# Shaping a minibinder for a GOLD domain-containing protein

The target was a GOLD domain-containing protein from an Ignavibacteriales bacterium.

Target sequence: MKIFSIILMTTILSSCSVFDDDDITRPVPVDSVFVNNTSNLSADFTAKIYCGSYCWKNTYFEKSINGNNVFIKIFAVSDESSVCPAVCVEYQIPINITLPVSGSYTFHFWKSDTSSIDTTIILGM

Starting binder: DDESEEIFKRFAKLLKEKAKKYEIRGAKYDEEDDTLTVENPNDIKITLNPEAVEYFLDDKALEKFLEQLAKLRVRQ

Folding the sequences together gives this model.
């Protein structure tokens, strides 16, 4: 009985620990972009996000390429079980993109489903 | 503003005491915007206003914040 109760509580805690459902992943608007440097086939950017959270524990970005258009979307992962200030926090996030072929590229940093921050860069020429 | 400046001075003192442990690579105060910018080990910068800094004057809250900030990175 005690062993069953301990196992049950441990299993419940383990199930609660699998609460990746407590983590919220959201795309975050990029509000401005600064081109820090270009070298060979790489572009180094600073993406500025005006309204981030103190609860961010991970960020990542997705890249997709269609011709000479490079689409960048930044995501942040938050733990909602933490107590965090309900205020916007500005982030400056380094983004480095390396492309396989030289050319003129337009980078589209997602801001909303209807807008992006765009910049055109010549790489490798 | 004297009140904001005092809050940032207290925070800077606490941050200096914890900086090596959490690998925070600097803090820059902007007098015009009344903000403090800190940088983590992964080249991520975060900008704090007086309200946010005041929240983190509590040692426990500051340690939790710095622990999370130090691990924050951008992955592809």
């Amino acid at each position: 009985m005690k062993i069953f109760s301990i196992i049950l509580m441990t299993t419940i805690l383990s199930s609660c620990s699998v609460f990746d459902d407590d983590d919220i992943t959201r795309p975050v608007p990029v509000d401005s972009v600064f081109v820090n440097n270009t070298s060979n086939l790489s572009a180094d950017f600073t993406a500025k996000i005006y309204c981030g959270s103190y609860c961010w524990k991970n960020t990542y970005f997705e890249k997709s390429i269609n011709g000479n258009n490079v689409f960048i979307k930044i995501f942040a992962v938050s733990d909602e079980s933490s107590v965090c200030p309900a205020v916007c926090v500005e982030y400056q996030i380094p983004i480095n993109i390396t492309l396989p072929v030289s050319g003129s590229y337009t980078f589209h940093f997602w801001k909303s489903d209807t807008s992006s921050i765009d910049t055109t860069i010549i790489l490798g020429m | 503003d004297d009140e904001s400046e005092e809050i940032f001075k207290r925070f800077a003192k606490l941050l200096k005491e914890k900086a090596k442990k959490y690998e925070i690579r600097g803090a820059k105060y902007d007098e015009e915007d009344d903000t403090l910018t800190v940088e983590n080990p992964n080249d991520i910068k975060i900008t704090l206003n007086p309200e946010a800094v005041e929240y983190f004057l509590d040692d426990k809250a500051l340690e939790k914040f710095l622990e999370q900030l130090a691990k924050l990175r951008v992955r592809q």

All structures and outcomes described here were computed, and none has been tested in the lab.

## The third strand and the helices around target Y54

The first mutant, T47V, was predicted to bind better. In the binder's third strand, T47 had formed a backbone hydrogen bond with target E90. Valine kept that bond and added side-chain contact with target E90 and Q92. Replacing threonine's hydroxyl with a methyl group probably gave a better match to the carbon stems of those polar residues. This mutant became the parent, the design on which further changes were made.

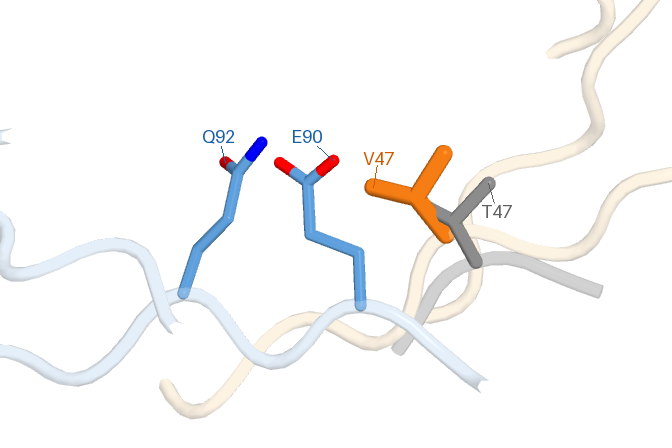
T47V beside target E90 and Q92, with the old side chain in gray, the new one in orange and target residues in blue. Here and below, any dashes link polar atoms that lie close in one sampled model; the text counts only contacts that most of the models share.

F56E/F65I ranked far worse and was dropped. Both phenylalanines, in the binder's second and third helices respectively, had rested against target Y54. I65 still reached that tyrosine, but E56 had no lasting contact with the target. Putting a charge into an aromatic cluster is a plausible cause, though the loss of the ring at 65 may also have mattered.

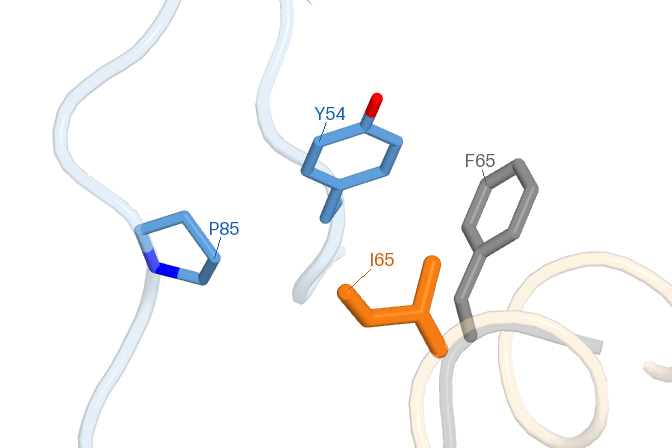
F65I with target Y54 and P85.

Y55L/Q68R made little predicted difference, so the parent stayed. In the second helix, Y55 had covered target P85 and V87, whereas leucine reached only P85. In the third helix, Q68 had merely grazed the target, while arginine lay against target C55, formed a salt bridge with D79 and hydrogen-bonded to S82. A gain and a loss may have cancelled, or neither may have counted for much.

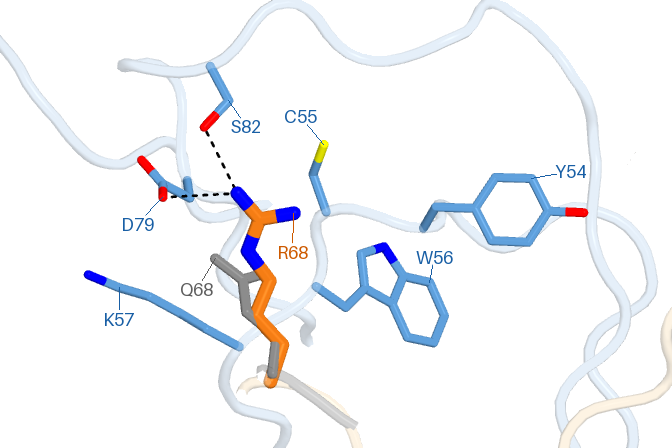
Q68R among target Y54, C55, W56, K57, D79 and S82.

## The C-terminal tail and the strand pairing

For L72V/R75M, both in the binder's tail, the predicted effect was negative. L72 had nestled among target W56, K57, N58 and Y91, and the shorter valine lost both aromatic partners. M75 preserved the backbone bonds to target T59 and F61 and added contact with N58 and Y60. The reduced reach at 72 looks the likelier cause, but the changes were not separated. Neither was kept.

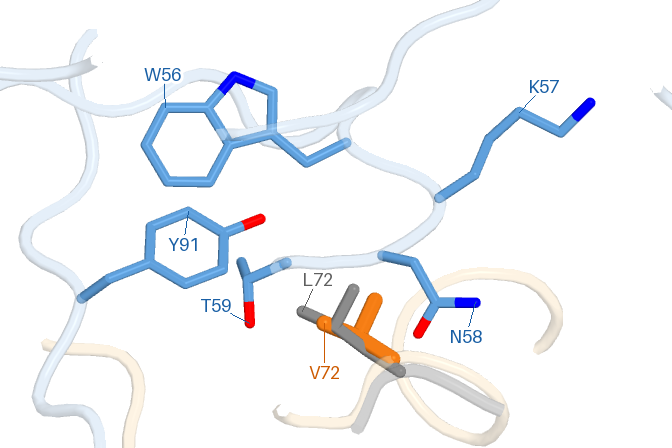
L72V with target W56, K57, N58, T59 and Y91.

Y55F/A61N/V74S was predicted to improve binding and became the new parent. Without the hydroxyl, F55 retained target P85 and V87 and also met Y54. N61, in the third helix, brushed target Y54, where alanine had made no steady contact. In the tail, serine gave up valine's close fit against target F61 and I93. Binder F56 also gained target V89, and binder K64 gained Y54. Closer packing around that tyrosine may explain the result, though no single change can take the credit.

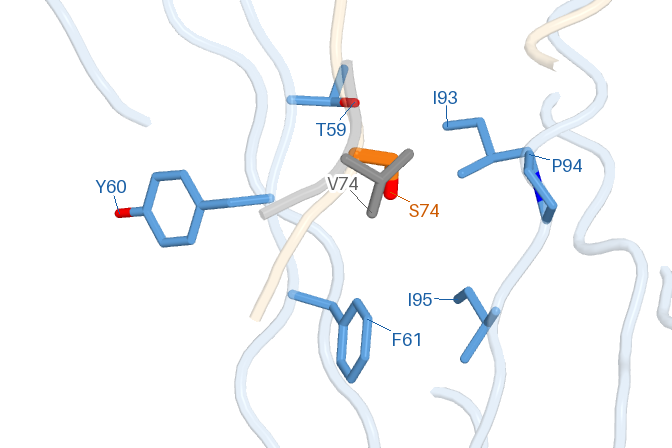
V74S near target T59, Y60, F61, I93, P94 and I95.

I46V/R73K was predicted to be harmless but offered no advance, and it was not adopted. In the third strand, valine touched target V89 and Y91 just as isoleucine had. In the tail, position 73 bonded to target T59 through its backbone, which lysine could supply as well as arginine.

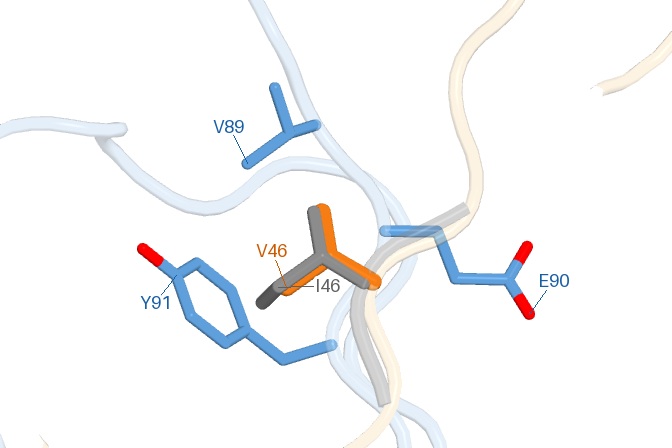
I46V beside target V89, E90 and Y91.

L15I/D43G/R73E ranked worse and was set aside. Position 15, in the first helix, had no steady target contact in either form, and position 43, in the third strand, only skimmed target Q92 and P94. E73 kept the backbone bonding to target T59 and extended it to N58, while binder K64 lost target Y54. These contacts do not clearly explain the decline. Glycine may have loosened the strand, or the charge reversal may have been unwelcome.

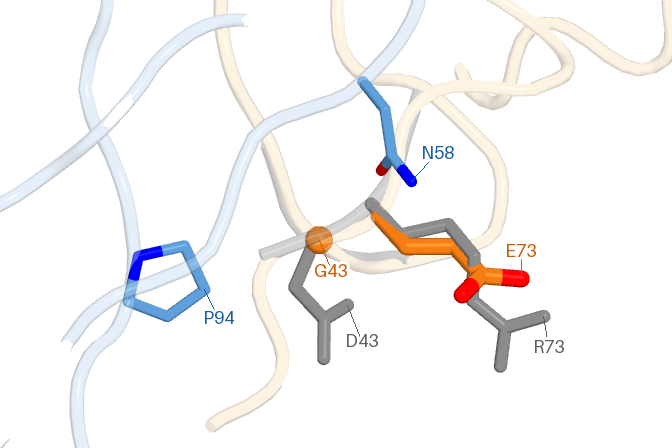
R73E and D43G with target N58 and P94.

V47I was predicted to impair binding, so valine stayed. Isoleucine made the same backbone bond to target E90 and lay against the same E90 and Q92 side chains, leaving no lost contact to blame. Since valine outranked both threonine and isoleucine, this strand position seems to suit a side chain that is nonpolar but compact.

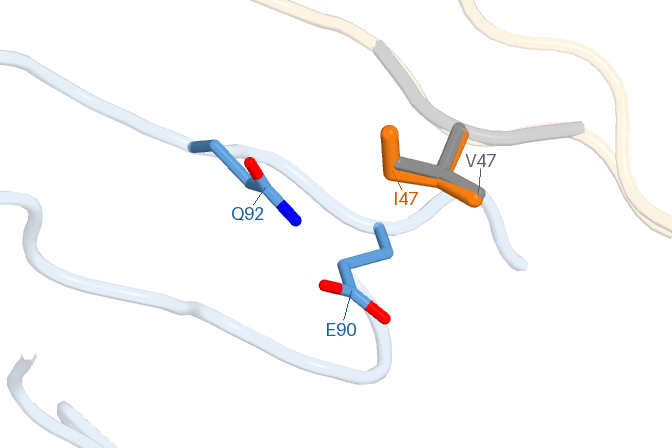
V47I against target E90 and Q92.

The predicted effect of F55I/R75H was strongly negative. The binder shifted on the target, and neither new residue held a steady contact. Gone were the second helix's F55 contacts with target Y54, P85 and V87, and the tail's backbone bond from position 75 to target F61. Isoleucine branches close to the backbone and may have fitted poorly, but either change could have caused the shift. Both were discarded.

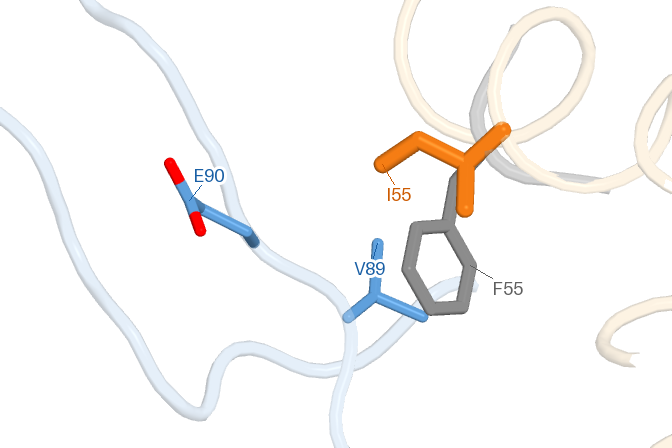
F55I near target V89 and E90, with the old binder laid onto the new pose.

R75N, on its own, ranked level with the parent, which was retained. Asparagine made the same backbone hydrogen bond to target F61 as arginine had. The long, positively charged side chain therefore appeared dispensable at this point in the tail.

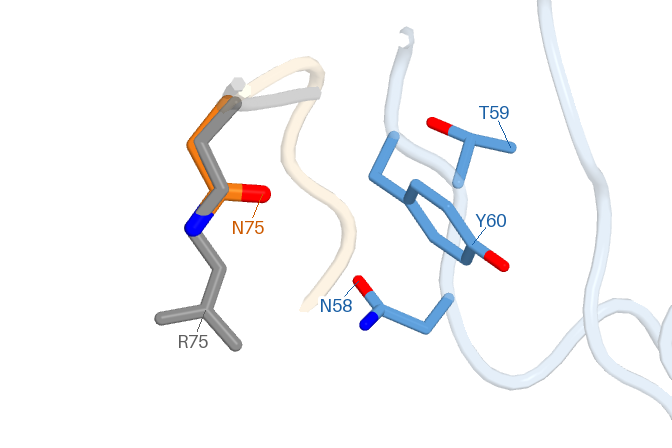
R75N beside target N58, T59 and Y60.

## The helices and tail along the target's loops and strands

A52L was predicted to bind worse and was not kept. In the second helix, alanine had sat lightly by target V87, C88 and V89. Leucine pressed against V87 and V89, but binder L48 and F56 both lost their own contact with V89. The larger side chain seems to have displaced its neighbours, so filling this apparent gap came at a price.

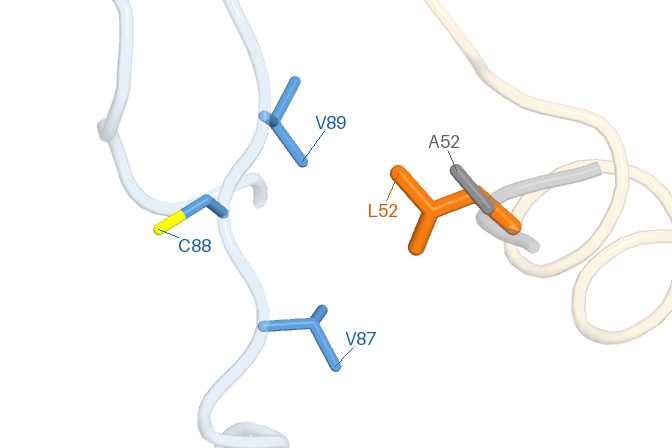
A52L with target V87, C88 and V89.

K64D/K71A/R75N ranked far below the parent and was rejected. The mutant could not be placed reliably on the target. In the parent's third helix, K64 had lain along target Y54 and C55 and hydrogen-bonded to S82 and the backbone of V83, while K71 had no steady partner. R75N had been neutral alone, so suspicion falls on the lysine changes. A short, acidic aspartate would struggle to replace K64, although K71A cannot be cleared.

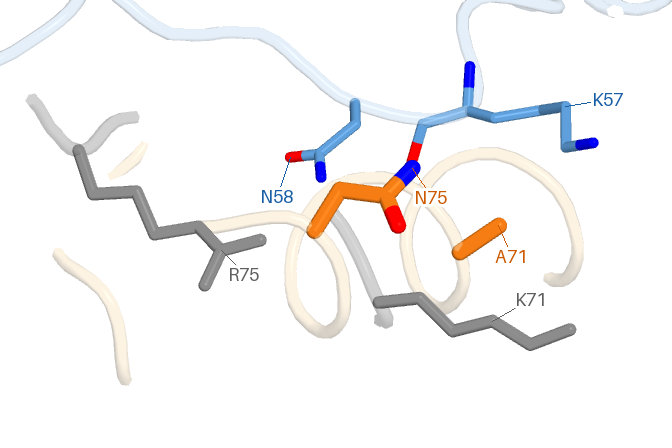
R75N and K71A near target K57 and N58, with the mutant laid onto the parent's pose.

L72Y/R75W was predicted to be very harmful, and the parent stood. Y72 kept leucine's partners, target N58 and Y91, added K57 and T59, and hydrogen-bonded to T59. W75 leaned on target N58 and Y60, but its backbone bond moved from F61 to T59, and binder R73 lost a bond to T59. The bulky rings may have disturbed how the tail lay along the target strand, despite the added contacts.

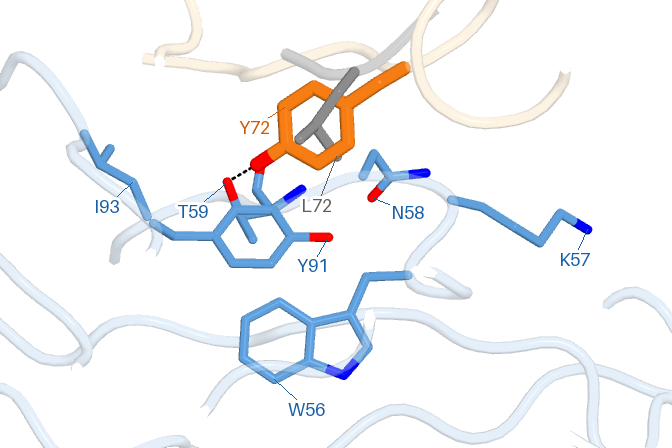
L72Y among target W56, K57, N58, T59, Y91 and I93.

With Q68I/S74D, the predicted effect was negative, and neither change was retained. In the third helix, isoleucine settled against target C55, which glutamine had only brushed. In the tail, aspartate stayed loosely near target T59, Y60 and F61 but lost serine's light touch on I93 and P94. Binder R75 also lost its backbone bond to target F61, and F56 lost target V89. A charge beside that largely hydrophobic patch may have unsettled the tail.

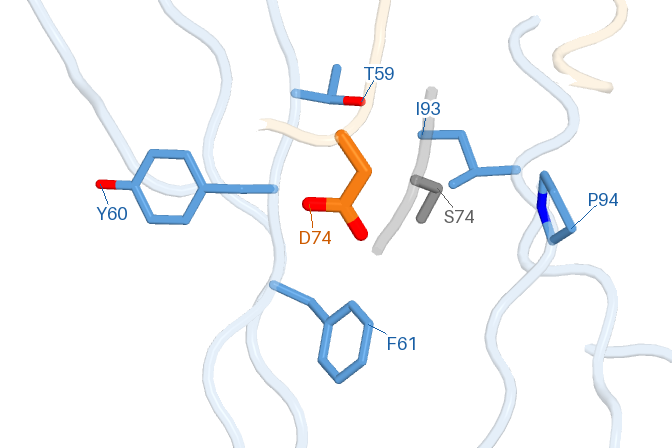
S74D with target T59, Y60, F61, I93 and P94.

## The third strand and the loop before it

I46A/R75N ranked better and became the parent. In the third strand, alanine kept contact with target Y91 but gave up V89, which binder F65 now reached. N75 maintained the backbone bond to target F61, and binder L72 regained target W56 and K57. Because R75N alone had been neutral on the same parent, the gain points to I46A, at least in this pairing. A smaller side chain may have let the third helix settle closer.

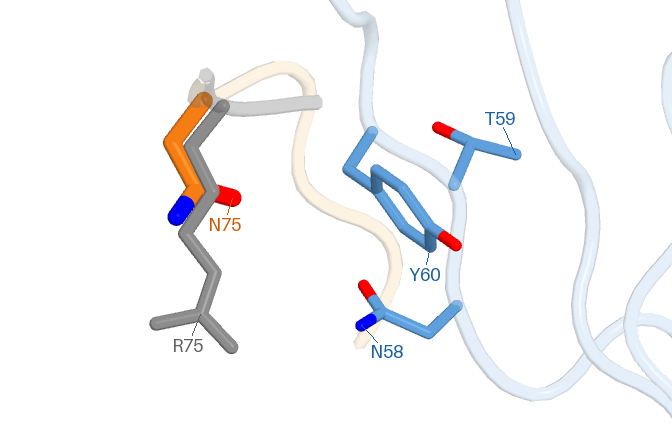
R75N alongside target N58, T59 and Y60.

E6A/N42Y/K64D was predicted to bind far worse and was abandoned. No dependable placement emerged for it. In the parent, E6 in the first helix had no steady target contact, N42 in the loop before the third strand just reached target P94, and K64 rested on target Y54 and C55. Both mutants containing K64D had now fared badly, but each carried other changes that could have been responsible.

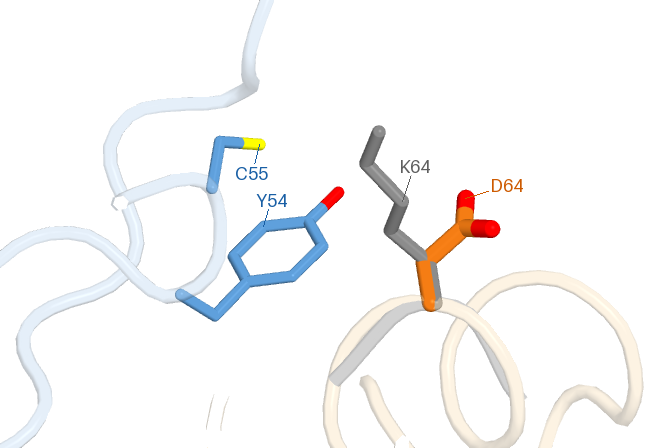
K64D by target Y54 and C55, with the mutant laid onto the parent's pose.

K45H/F55N left predicted binding about the same and was not carried forward. In the third strand, histidine preserved the backbone bond to target Q92 and added side-chain contact with it. In the second helix, N55 held on to target V87 but lost Y54 and P85. The strand may have compensated for the helix. In this combination, at least, a ring at binder position 55 was not essential.

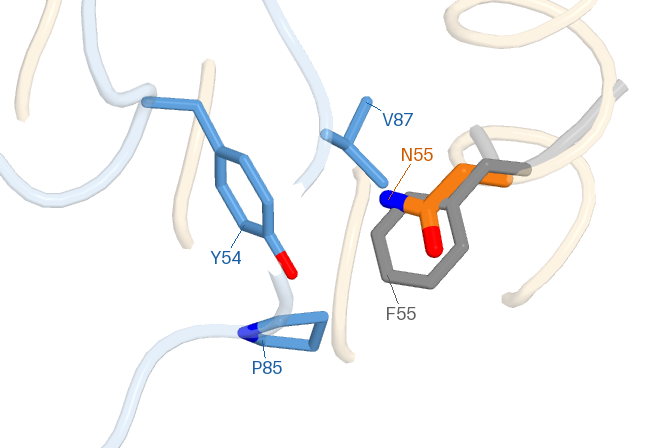
F55N with target Y54, P85 and V87.

N42Y alone ranked far worse, leaving the parent in place. Asparagine had only grazed target P94, yet with tyrosine the binder no longer had a trustworthy position on the target. So slight a contact does not explain the loss. Asparagine can adopt backbone shapes that most residues disfavor, so it may have been supporting the loop. This change could also have accounted for the E6A/N42Y/K64D result, which weakens the case against K64D.

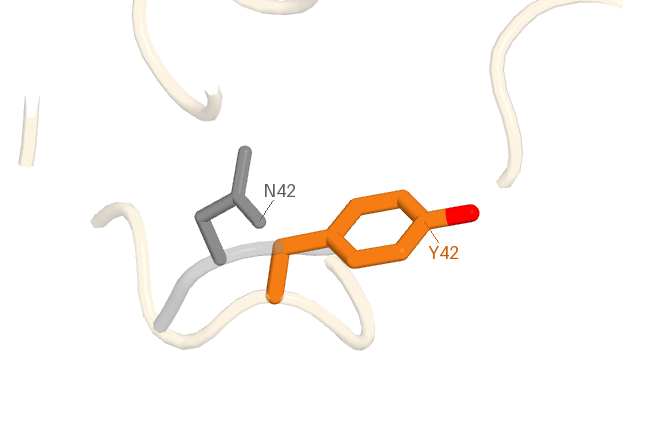
N42Y with the mutant laid onto the parent's pose, where no target residue is close enough to be drawn.

## The interface as a whole

The best design carried I46A/T47V/Y55F/A61N/V74S/R75N. It ranked far better than the starting binder, and its interface was predicted with confidence.

Final binder: DDESEEIFKRFAKLLKEKAKKYEIRGAKYDEEDDTLTVENPNDIKAVLNPEAVEFFLDDKNLEKFLEQLAKLRSNQ

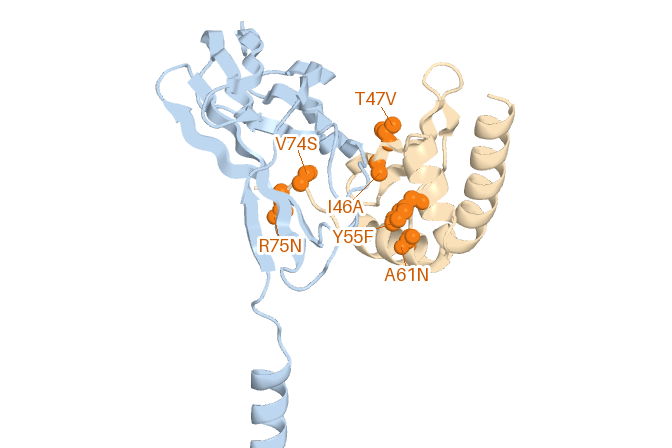
The final complex, with the target in pale blue, the binder in pale orange and side chains that differ from the start as orange spheres.

The predictions favor a binder that pairs with this target's backbone in two places: binder K45 and V47 with target Q92 and E90, and the tail's R73 and N75 with target T59 and F61. In the strand, compact nonpolar side chains did best, with alanine at 46 and valine at 47. The tail tolerated lysine at 73 and asparagine at 75. It fared best with leucine at 72, lying among target W56, K57, N58 and Y91, and serine at 74, which in the final design bonded to the backbone of target P94.

Around target Y54 and V89, the predictions favor a hydrophobic cluster of binder L48, F55, F56 and F65, with some latitude at 55. The long polar side chains of K64 and Q68 border it at target C55.

They argue most directly against tyrosine at binder position 42 and extra bulk at 47 or 52. Less certainly, since these changes came in combinations, they disfavor acidic residues at 56, 64, 73 and 74, valine at 72, isoleucine at 55, and aromatic rings at 72 and 75.